# Editing a nanobody against a DUF488 family protein

A surface that mixes charges, aromatic rings and exposed backbone poses a chemical problem: a binder must cover the nonpolar parts while replacing the water that it strips from the polar ones. Here that surface belongs to a DUF488 family protein from Bacillota, and the binder is a nanobody.

Target sequence: MDLRIGRVYRDEPAPPGAYRVLVDRLWPRGIRKEDAPWDAWWKDLTPSDALRRWYHQDPEGRWDGFRRRYREELDALGDEVTAPALAACRRYGTVVLLTAARNPDRSHVPVLRQWLIERLGEAAGA

Starting nanobody: EVQLVESGGGVVQPGGSLRLSCVASRIGYAMPQMAWYRQTPGNQRDWLATILLRGPTVYADSVKGRFTVSRDNAKNTVYLQMNSLRPEDTALYYCRDYFGNYWGQGTLVTVSS

Predicted complex (target, then binder):
């Protein structure tokens, strides 16, 4: 299982058979839905509007709290939201999580990636 | 405005088969991500399958091997072929367009002897 993080607009082509997924809550500027370079949009797995607004009031002071609260939101999601994403990860060998964030390493996407890894590992545990 | 219309539901005996259709009208794009769901009264909707414009279809474990999704892009249509139907497959079946976040009205499938 290979979960990668990439940027909308400037990423290298994914390997054949890779599943490209938009993981931003807002649709990226300048991309029509007809022309989207991704296969799916996982809007429901993104941080809530309330959490995003809370974080942006003090990004430097609230970064640790943001990550913790976002993880709590993910843990609270029901199977009707999470099952399609987990099944896609198991079906595709490579999944690319796409974000328009300028610095993907300082975004919600690493938290989502780690959460997916843990959920996929738990299902595979003996 | 996109409209999704499911059809093909009905009453069938256990072990029987049905084919559902989902026709999209006024859709301005090639339906890059479509899905089938079902719902019984009082319960959350269950995801069944996701079909993409390209790449393998993904199925829920509960229907893998029994249900098959296909598409006819010239008709803007997605199909759900249901075989070996069981009473627990009784539900209202919906298609969904993820990109536009549109849902159909549903078509009822009843599996009963």

All structures and binding outcomes here are computed, not measured. Numbering is sequential along each chain, with no antibody scheme.

Initially, the binder's framework Trp47 and CDR2 Val58 rest on the target helix around Ala87. Its CDR1 Gln33 hydrogen-bonds to target Trp41's backbone. Each candidate is compared with the parent, the best design so far. Edits always name binder residues.

## Leu52Ser + Pro56Arg + Phe99Ile

Problem: How should these edits affect binding?

Solution: Binding is likely improved. In CDR2, Leu52's packing on target Tyr19 and Asp39 gives way to a serine hydrogen bond to Asp39. Pro56 lay against target Arg91 and Tyr92; arginine forms a salt bridge with Asp39 and hydrogen-bonds to the target backbone at Gly17 and Ala18. Binder Thr57 gains backbone hydrogen bonds to Arg91 and Tyr92. In CDR3, Ile99 keeps phenylalanine's contact with target Trp27 and adds Lys33 and Trp41.

Giving the carboxylate polar partners plausibly helps, though no edit is isolated. All three are carried forward.

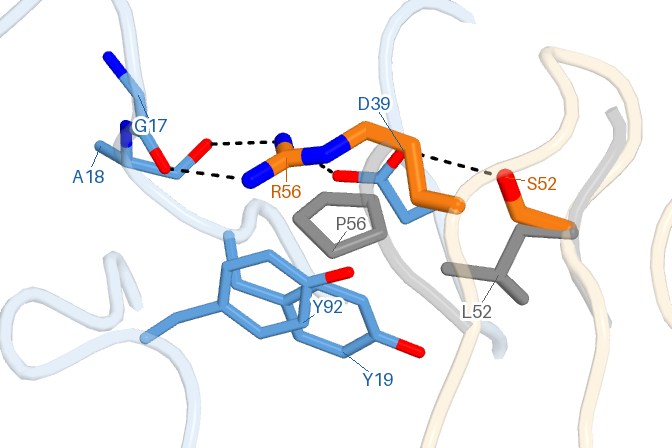
Pro56Arg and Leu52Ser near target Tyr19, Asp39 and Tyr92, with the old binder laid onto the new pose, old side chains gray, new ones orange and target residues blue. Only one of the repeated predictions is pictured each time, with dashes for its possible hydrogen bonds; a bond that most other predictions lack is treated as absent in the text.

## Tyr29Arg + Arg56Tyr

Problem: Is this pair harmful or helpful?

Solution: Very harmful, by prediction. Tyr56 covers the same target residues as arginine but loses the salt bridge and backbone hydrogen bonds, suggesting that coverage alone is insufficient. In CDR1, position 29 trades target Lys33 for Glu34, while binder Arg54 approaches the like-charged target Arg20. The parent stays.

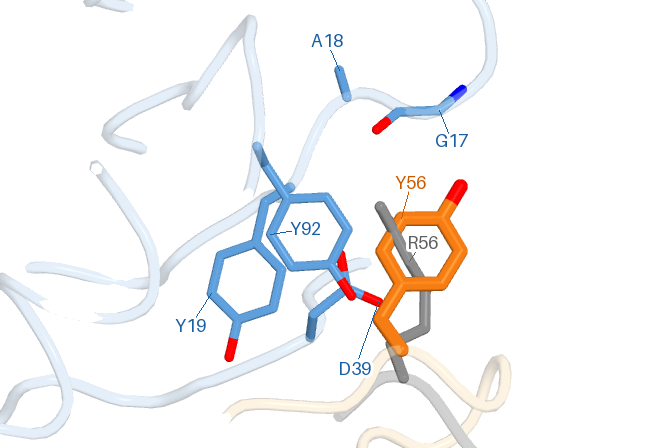
Arg56Tyr beside target Gly17, Ala18, Tyr19, Asp39 and Tyr92.

## Ser52Arg + Tyr98Thr

Problem: Is binding tighter or looser?

Solution: Much looser, as modelled, with no reliable pose. Ser52 had bonded to target Asp39, while CDR3 Tyr98 only grazed target Pro84. Arginine's charge suits aspartate, but its bulk may not fit here. The parent stays.

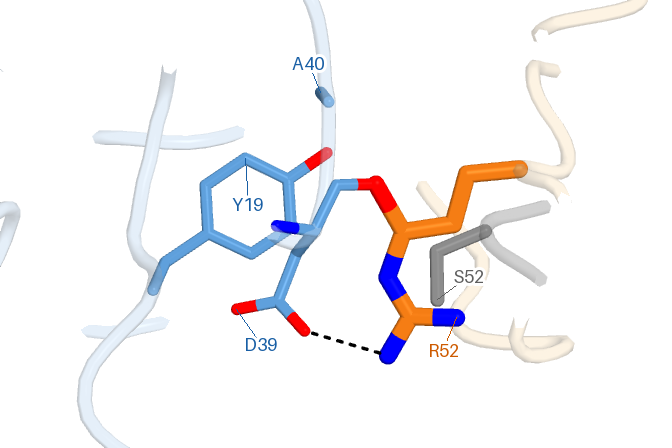
Ser52Arg with target Tyr19, Asp39 and Ala40.

## Pro32His + Gly100Asp

Problem: Would the nanobody bind better or worse?

Solution: Better, the prediction says. Neither old residue had a steady target contact. Now CDR1 His32 packs against target Lys33 and hydrogen-bonds to its backbone, while CDR3 Asp100 pairs with its charge. Engaging both parts of the lysine apparently outweighs losing binder Tyr29's contact with it. Both edits join the parent.

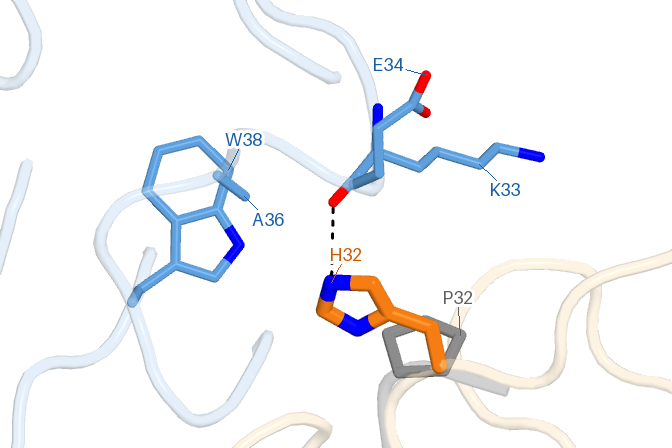
Pro32His near target Lys33, Glu34, Ala36 and Trp38.

## His32Glu + Arg56Tyr

Problem: Is this candidate affinity-enhancing, affinity-reducing or neutral?

Solution: It is predicted to be strongly affinity-reducing. Glu32 still touches target Lys33 but loses the backbone hydrogen bond. Tyr56 again gives up arginine's polar contacts, and binder Arg54 again nears target Arg20. Two large losses sharing Arg56Tyr cast suspicion on that edit. The parent stays.

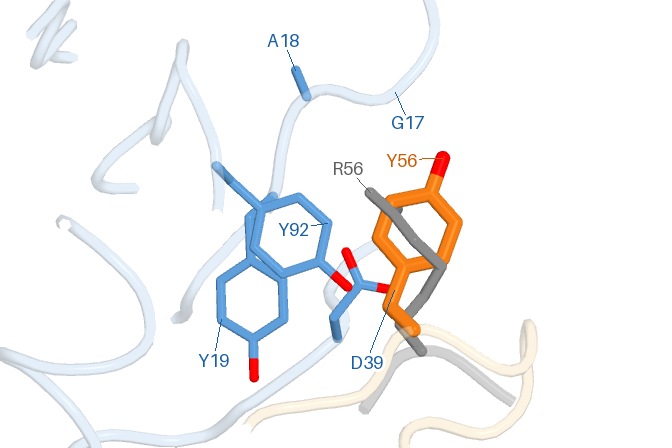
Arg56Tyr among target Gly17, Tyr19, Asp39 and Tyr92.

## Arg56Lys + Tyr98Arg + Asp100Thr

Problem: What is the expected outcome relative to the parent?

Solution: Binding is likely much impaired, and the pose is uncertain. Lysine keeps the charge at 56 but lacks arginine's broad hydrogen-bonding group. Thr100 cannot form a salt bridge with target Lys33, and Arg98 replaces a lightly touching ring with a charge. Any of these could contribute. The parent stays.

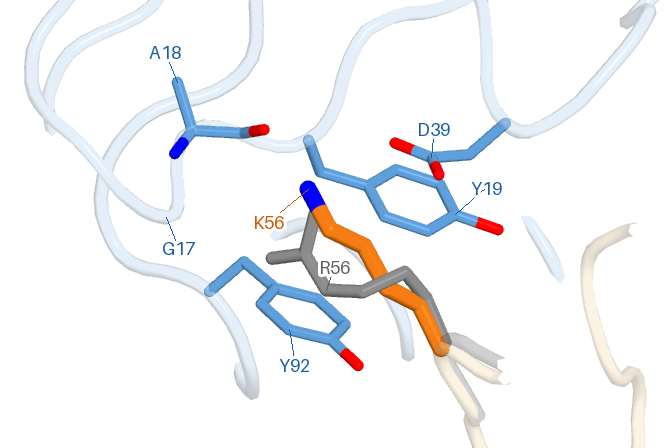
Arg56Lys near target Gly17, Ala18 and Asp39, with the variant laid onto the parent's pose.

## Ser52Thr + Arg54Tyr

Problem: Do these edits help or harm?

Solution: Neither, in the model. Thr52 loses the hydrogen bond to target Asp39 but adds packing on Tyr19. In CDR2, Arg54 bonded to the target backbone at Ala36 and Trp38; tyrosine keeps only the Ala36 bond. These exchanges appear tolerable, and the parent stays.

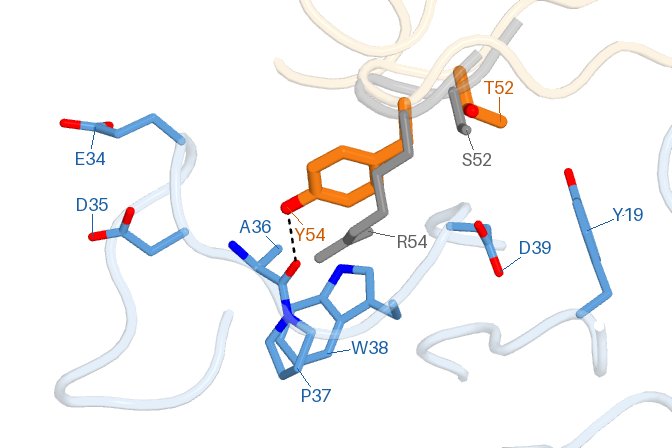
Arg54Tyr and Ser52Thr near target Tyr19, Ala36, Trp38 and Asp39.

## Ser52Gln + Thr57Tyr

Problem: Does binding tighten or loosen?

Solution: It is predicted to loosen. Gln52 hydrogen-bonds to target Tyr19 instead of Asp39. Tyr57 keeps its backbone bonds and adds contact with target Arg91. However, binder His32, Arg56 and Val58 each lose some packing, perhaps because larger side chains shift the fit. The parent stays.

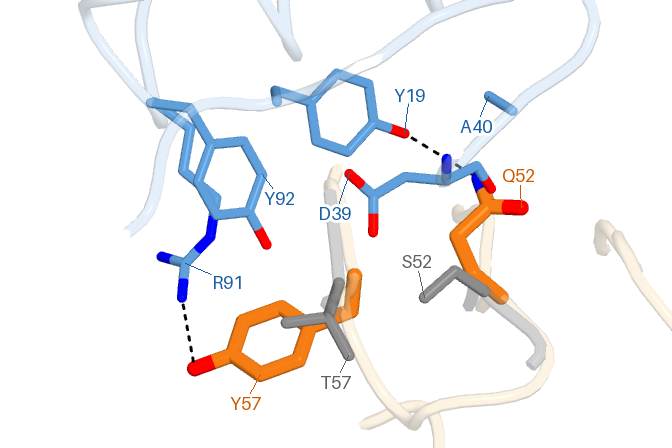
Thr57Tyr and Ser52Gln with target Tyr19, Asp39, Arg91 and Tyr92.

## Arg54Gly + Arg56Ala + Ile99Asp

Problem: Should this candidate bind better or worse?

Solution: Worse, according to the model. Gly54 loses its hold on the target backbone, and Ala56 retains only target Tyr19. Asp99 keeps target Trp41 but leaves Trp27 and Lys33; a carboxylate probably suits this aromatic patch poorly. Binder Gln33 also loses its hydrogen bond. The parent stays.

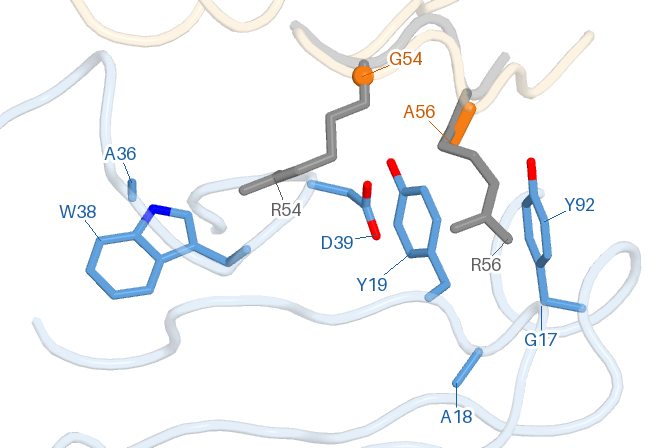
Arg56Ala and Arg54Gly near target Tyr19, Ala36, Trp38 and Asp39.

## Ser52Leu + Arg96Lys + Ile99Leu

Problem: How would you classify the effect on affinity?

Solution: Affinity-reducing, as computed. In CDR3, Lys96 preserves a salt bridge with target Asp44, and Leu99 keeps isoleucine's partners. Leu52 is the likelier cause: it cannot hydrogen-bond to target Asp39, and its neighbours Arg56 and Val58 lose contact with target Gly17 and Tyr19, respectively. The parent stays.

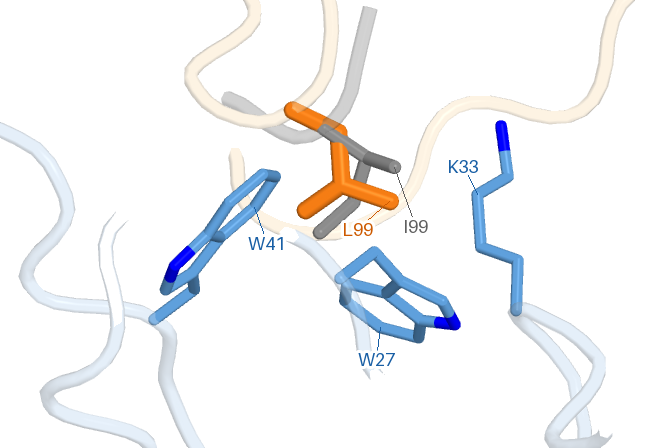
Ile99Leu against target Trp27, Lys33 and Trp41.

## His32Ser + Thr50Trp + Ser52Lys

Problem: How should binding compare with the parent's?

Solution: It is likely far weaker, and no dependable pose emerges. The edits remove the histidine that held target Lys33 and enlarge two small CDR2 residues: Thr50, which brushed target Pro84, and Ser52, beside target Asp39. Crowding is plausible but unconfirmed. The parent stays.

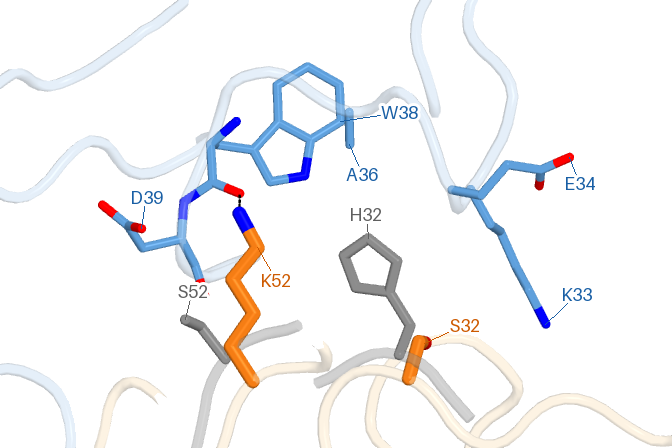
His32Ser and Ser52Lys with target Lys33, Trp38 and Asp39.

## Ser52Thr + Ile99Phe

Problem: Is this combination helpful or harmful?

Solution: Neither, by prediction. Thr52 again trades the hydrogen bond to target Asp39 for packing on Tyr19, which suggests that small size matters more than that bond. Phe99 meets target Trp27, Lys33 and Trp41 just as isoleucine does. The parent stays.

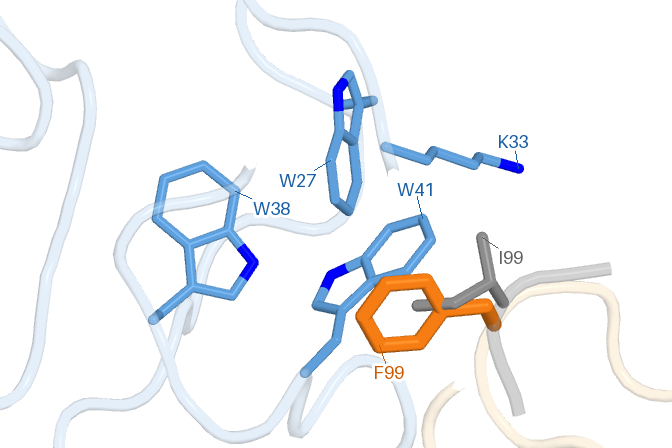
Ile99Phe beside target Trp27, Lys33, Trp38 and Trp41.

## Ser52Arg + Arg96Asn

Problem: Tighter or looser after these edits?

Solution: Far looser, in the model, which cannot place the binder convincingly. Neutral Asn96 cannot keep the salt bridge with target Asp44. Long, basic replacements for Ser52 have now repeatedly coincided with losing the pose, though always alongside other edits. The parent stays.

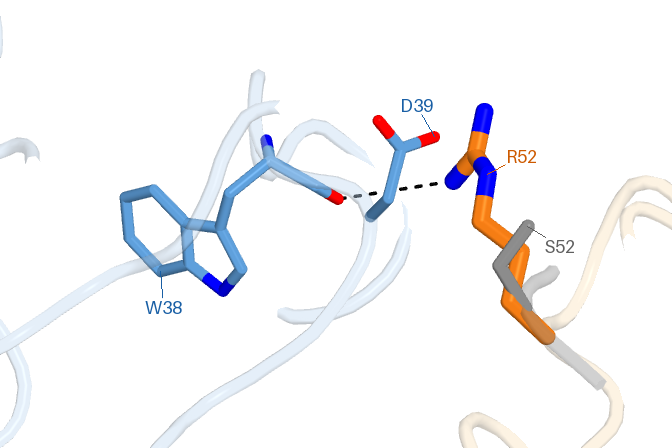
Ser52Arg near target Trp38 and Asp39.

## His32Asp + Ile99Met

Problem: Does the nanobody bind better or worse?

Solution: Neither; predicted binding is similar. Met99 preserves isoleucine's packing, as a flexible hydrophobic chain can. Asp32 touches target Lys33 without histidine's backbone bond, and binder Ser52 and Asp100 lose their polar links too. The contacts do not explain why this costs so little. The parent stays.

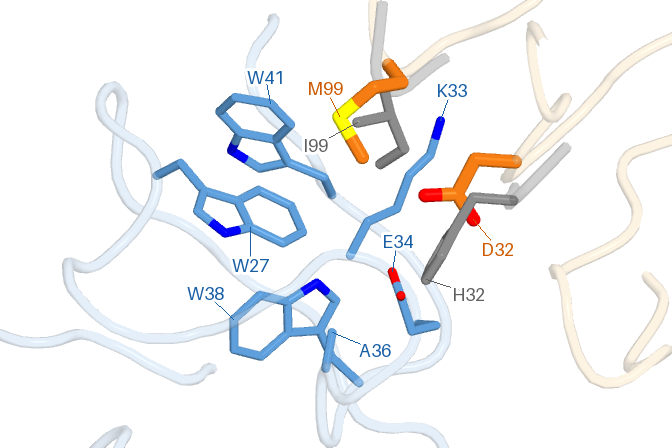
Ile99Met and His32Asp near target Trp27, Lys33 and Trp41.

## Ser52Leu + Leu53Ser

Problem: Does this pair enhance affinity, reduce it or leave it unchanged?

Solution: It is expected to reduce affinity sharply. Leu52 again replaces the hydrogen bond to target Asp39 with packing, while binder Arg56 and Val58 lose contacts. Ser53 gives up a faint touch on target Glu34, and binder His32 loses its backbone bond. Leu53 may help shape CDR2, but that is an inference. The parent stays.

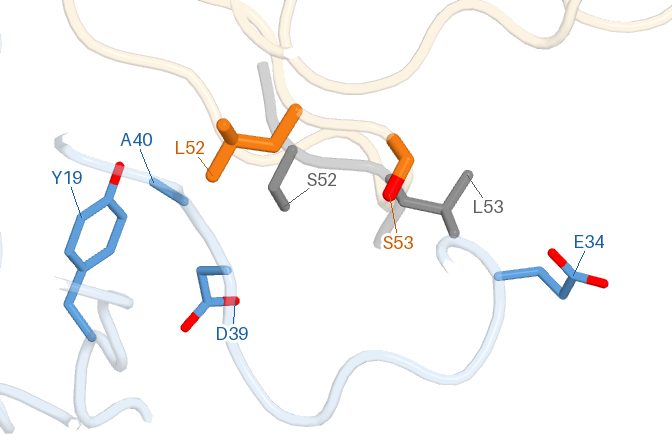
Ser52Leu and Leu53Ser with target Tyr19, Glu34, Asp39 and Ala40.

## Arg54Tyr + Asn101Asp

Problem: What outcome is expected against the parent?

Solution: Binding is likely improved. Tyr54 keeps the bond to target Ala36's backbone and replaces the one to Trp38 with packing. Binder His32 moves its backbone bond from target Lys33 to Trp38 and packs there too. CDR3 position 101 has no steady target contact before or after.

Arg54Tyr was neutral alongside Ser52Thr, so the gain may depend on keeping serine or on an indirect effect of Asp101. Both edits are carried forward.

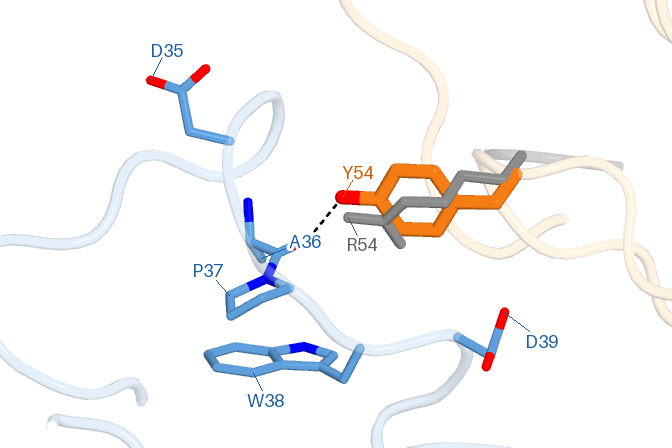
Arg54Tyr beside target Ala36, Pro37 and Trp38.

## Tyr54Ile + Arg56Thr

Problem: Are these edits harmful or helpful?

Solution: Very harmful, as predicted. Ile54 loses target Ala36 and Trp38 and merely skims Asp39. Thr56 hydrogen-bonds to Asp39 but has neither the charge for a salt bridge nor, apparently, the reach for the target's Gly17 and Ala18 backbone. Binder Ala30 and Ser52 also lose hydrogen bonds. The parent stays.

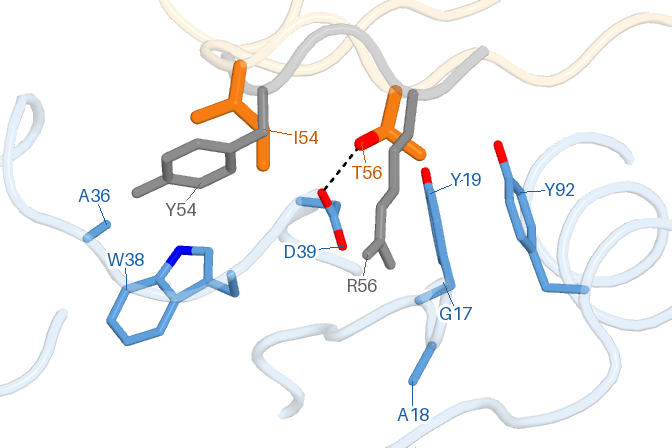
Arg56Thr and Tyr54Ile near target Tyr19, Ala36, Trp38, Asp39 and Tyr92.

## The resulting design

The best design carries Pro32His + Leu52Ser + Arg54Tyr + Pro56Arg + Phe99Ile + Gly100Asp + Asn101Asp. It is predicted to bind far better than the start, with a confidently modelled interface.

Final nanobody: EVQLVESGGGVVQPGGSLRLSCVASRIGYAMHQMAWYRQTPGNQRDWLATISLYGRTVYADSVKGRFTVSRDNAKNTVYLQMNSLRPEDTALYYCRDYIDDYWGQGTLVTVSS

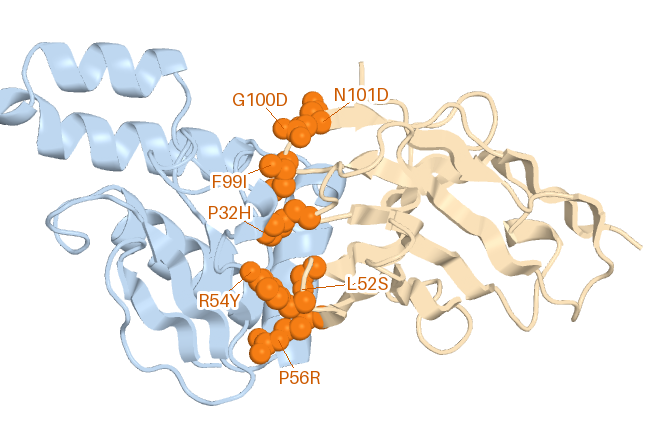
The final complex, with the target pale blue, the binder pale orange and side chains that differ from the start as orange spheres.

## What this target wants

Around target Asp39, the predictions favor arginine at binder position 56, which supplies charge, backbone hydrogen bonds and packing together. Beside it they favor a small serine or threonine at 52.

Along the target loop, the preferred design uses binder His32 and Tyr54 to hold Trp38 and nearby backbone, and Asp100 to pair with Lys33, although aspartate at 32 and arginine at 54 are tolerated. Position 99 suits a hydrophobic side chain against target Trp27 and Trp41, with isoleucine, phenylalanine and methionine all appearing acceptable. Binder Gln33, Trp47, Thr57 and Val58 complete the core of the interface.

The predictions disfavor replacing Arg56, placing anything larger than threonine at 52 and, more tentatively, putting a charge at 99. Every candidate combines edits, so these preferences remain inferences.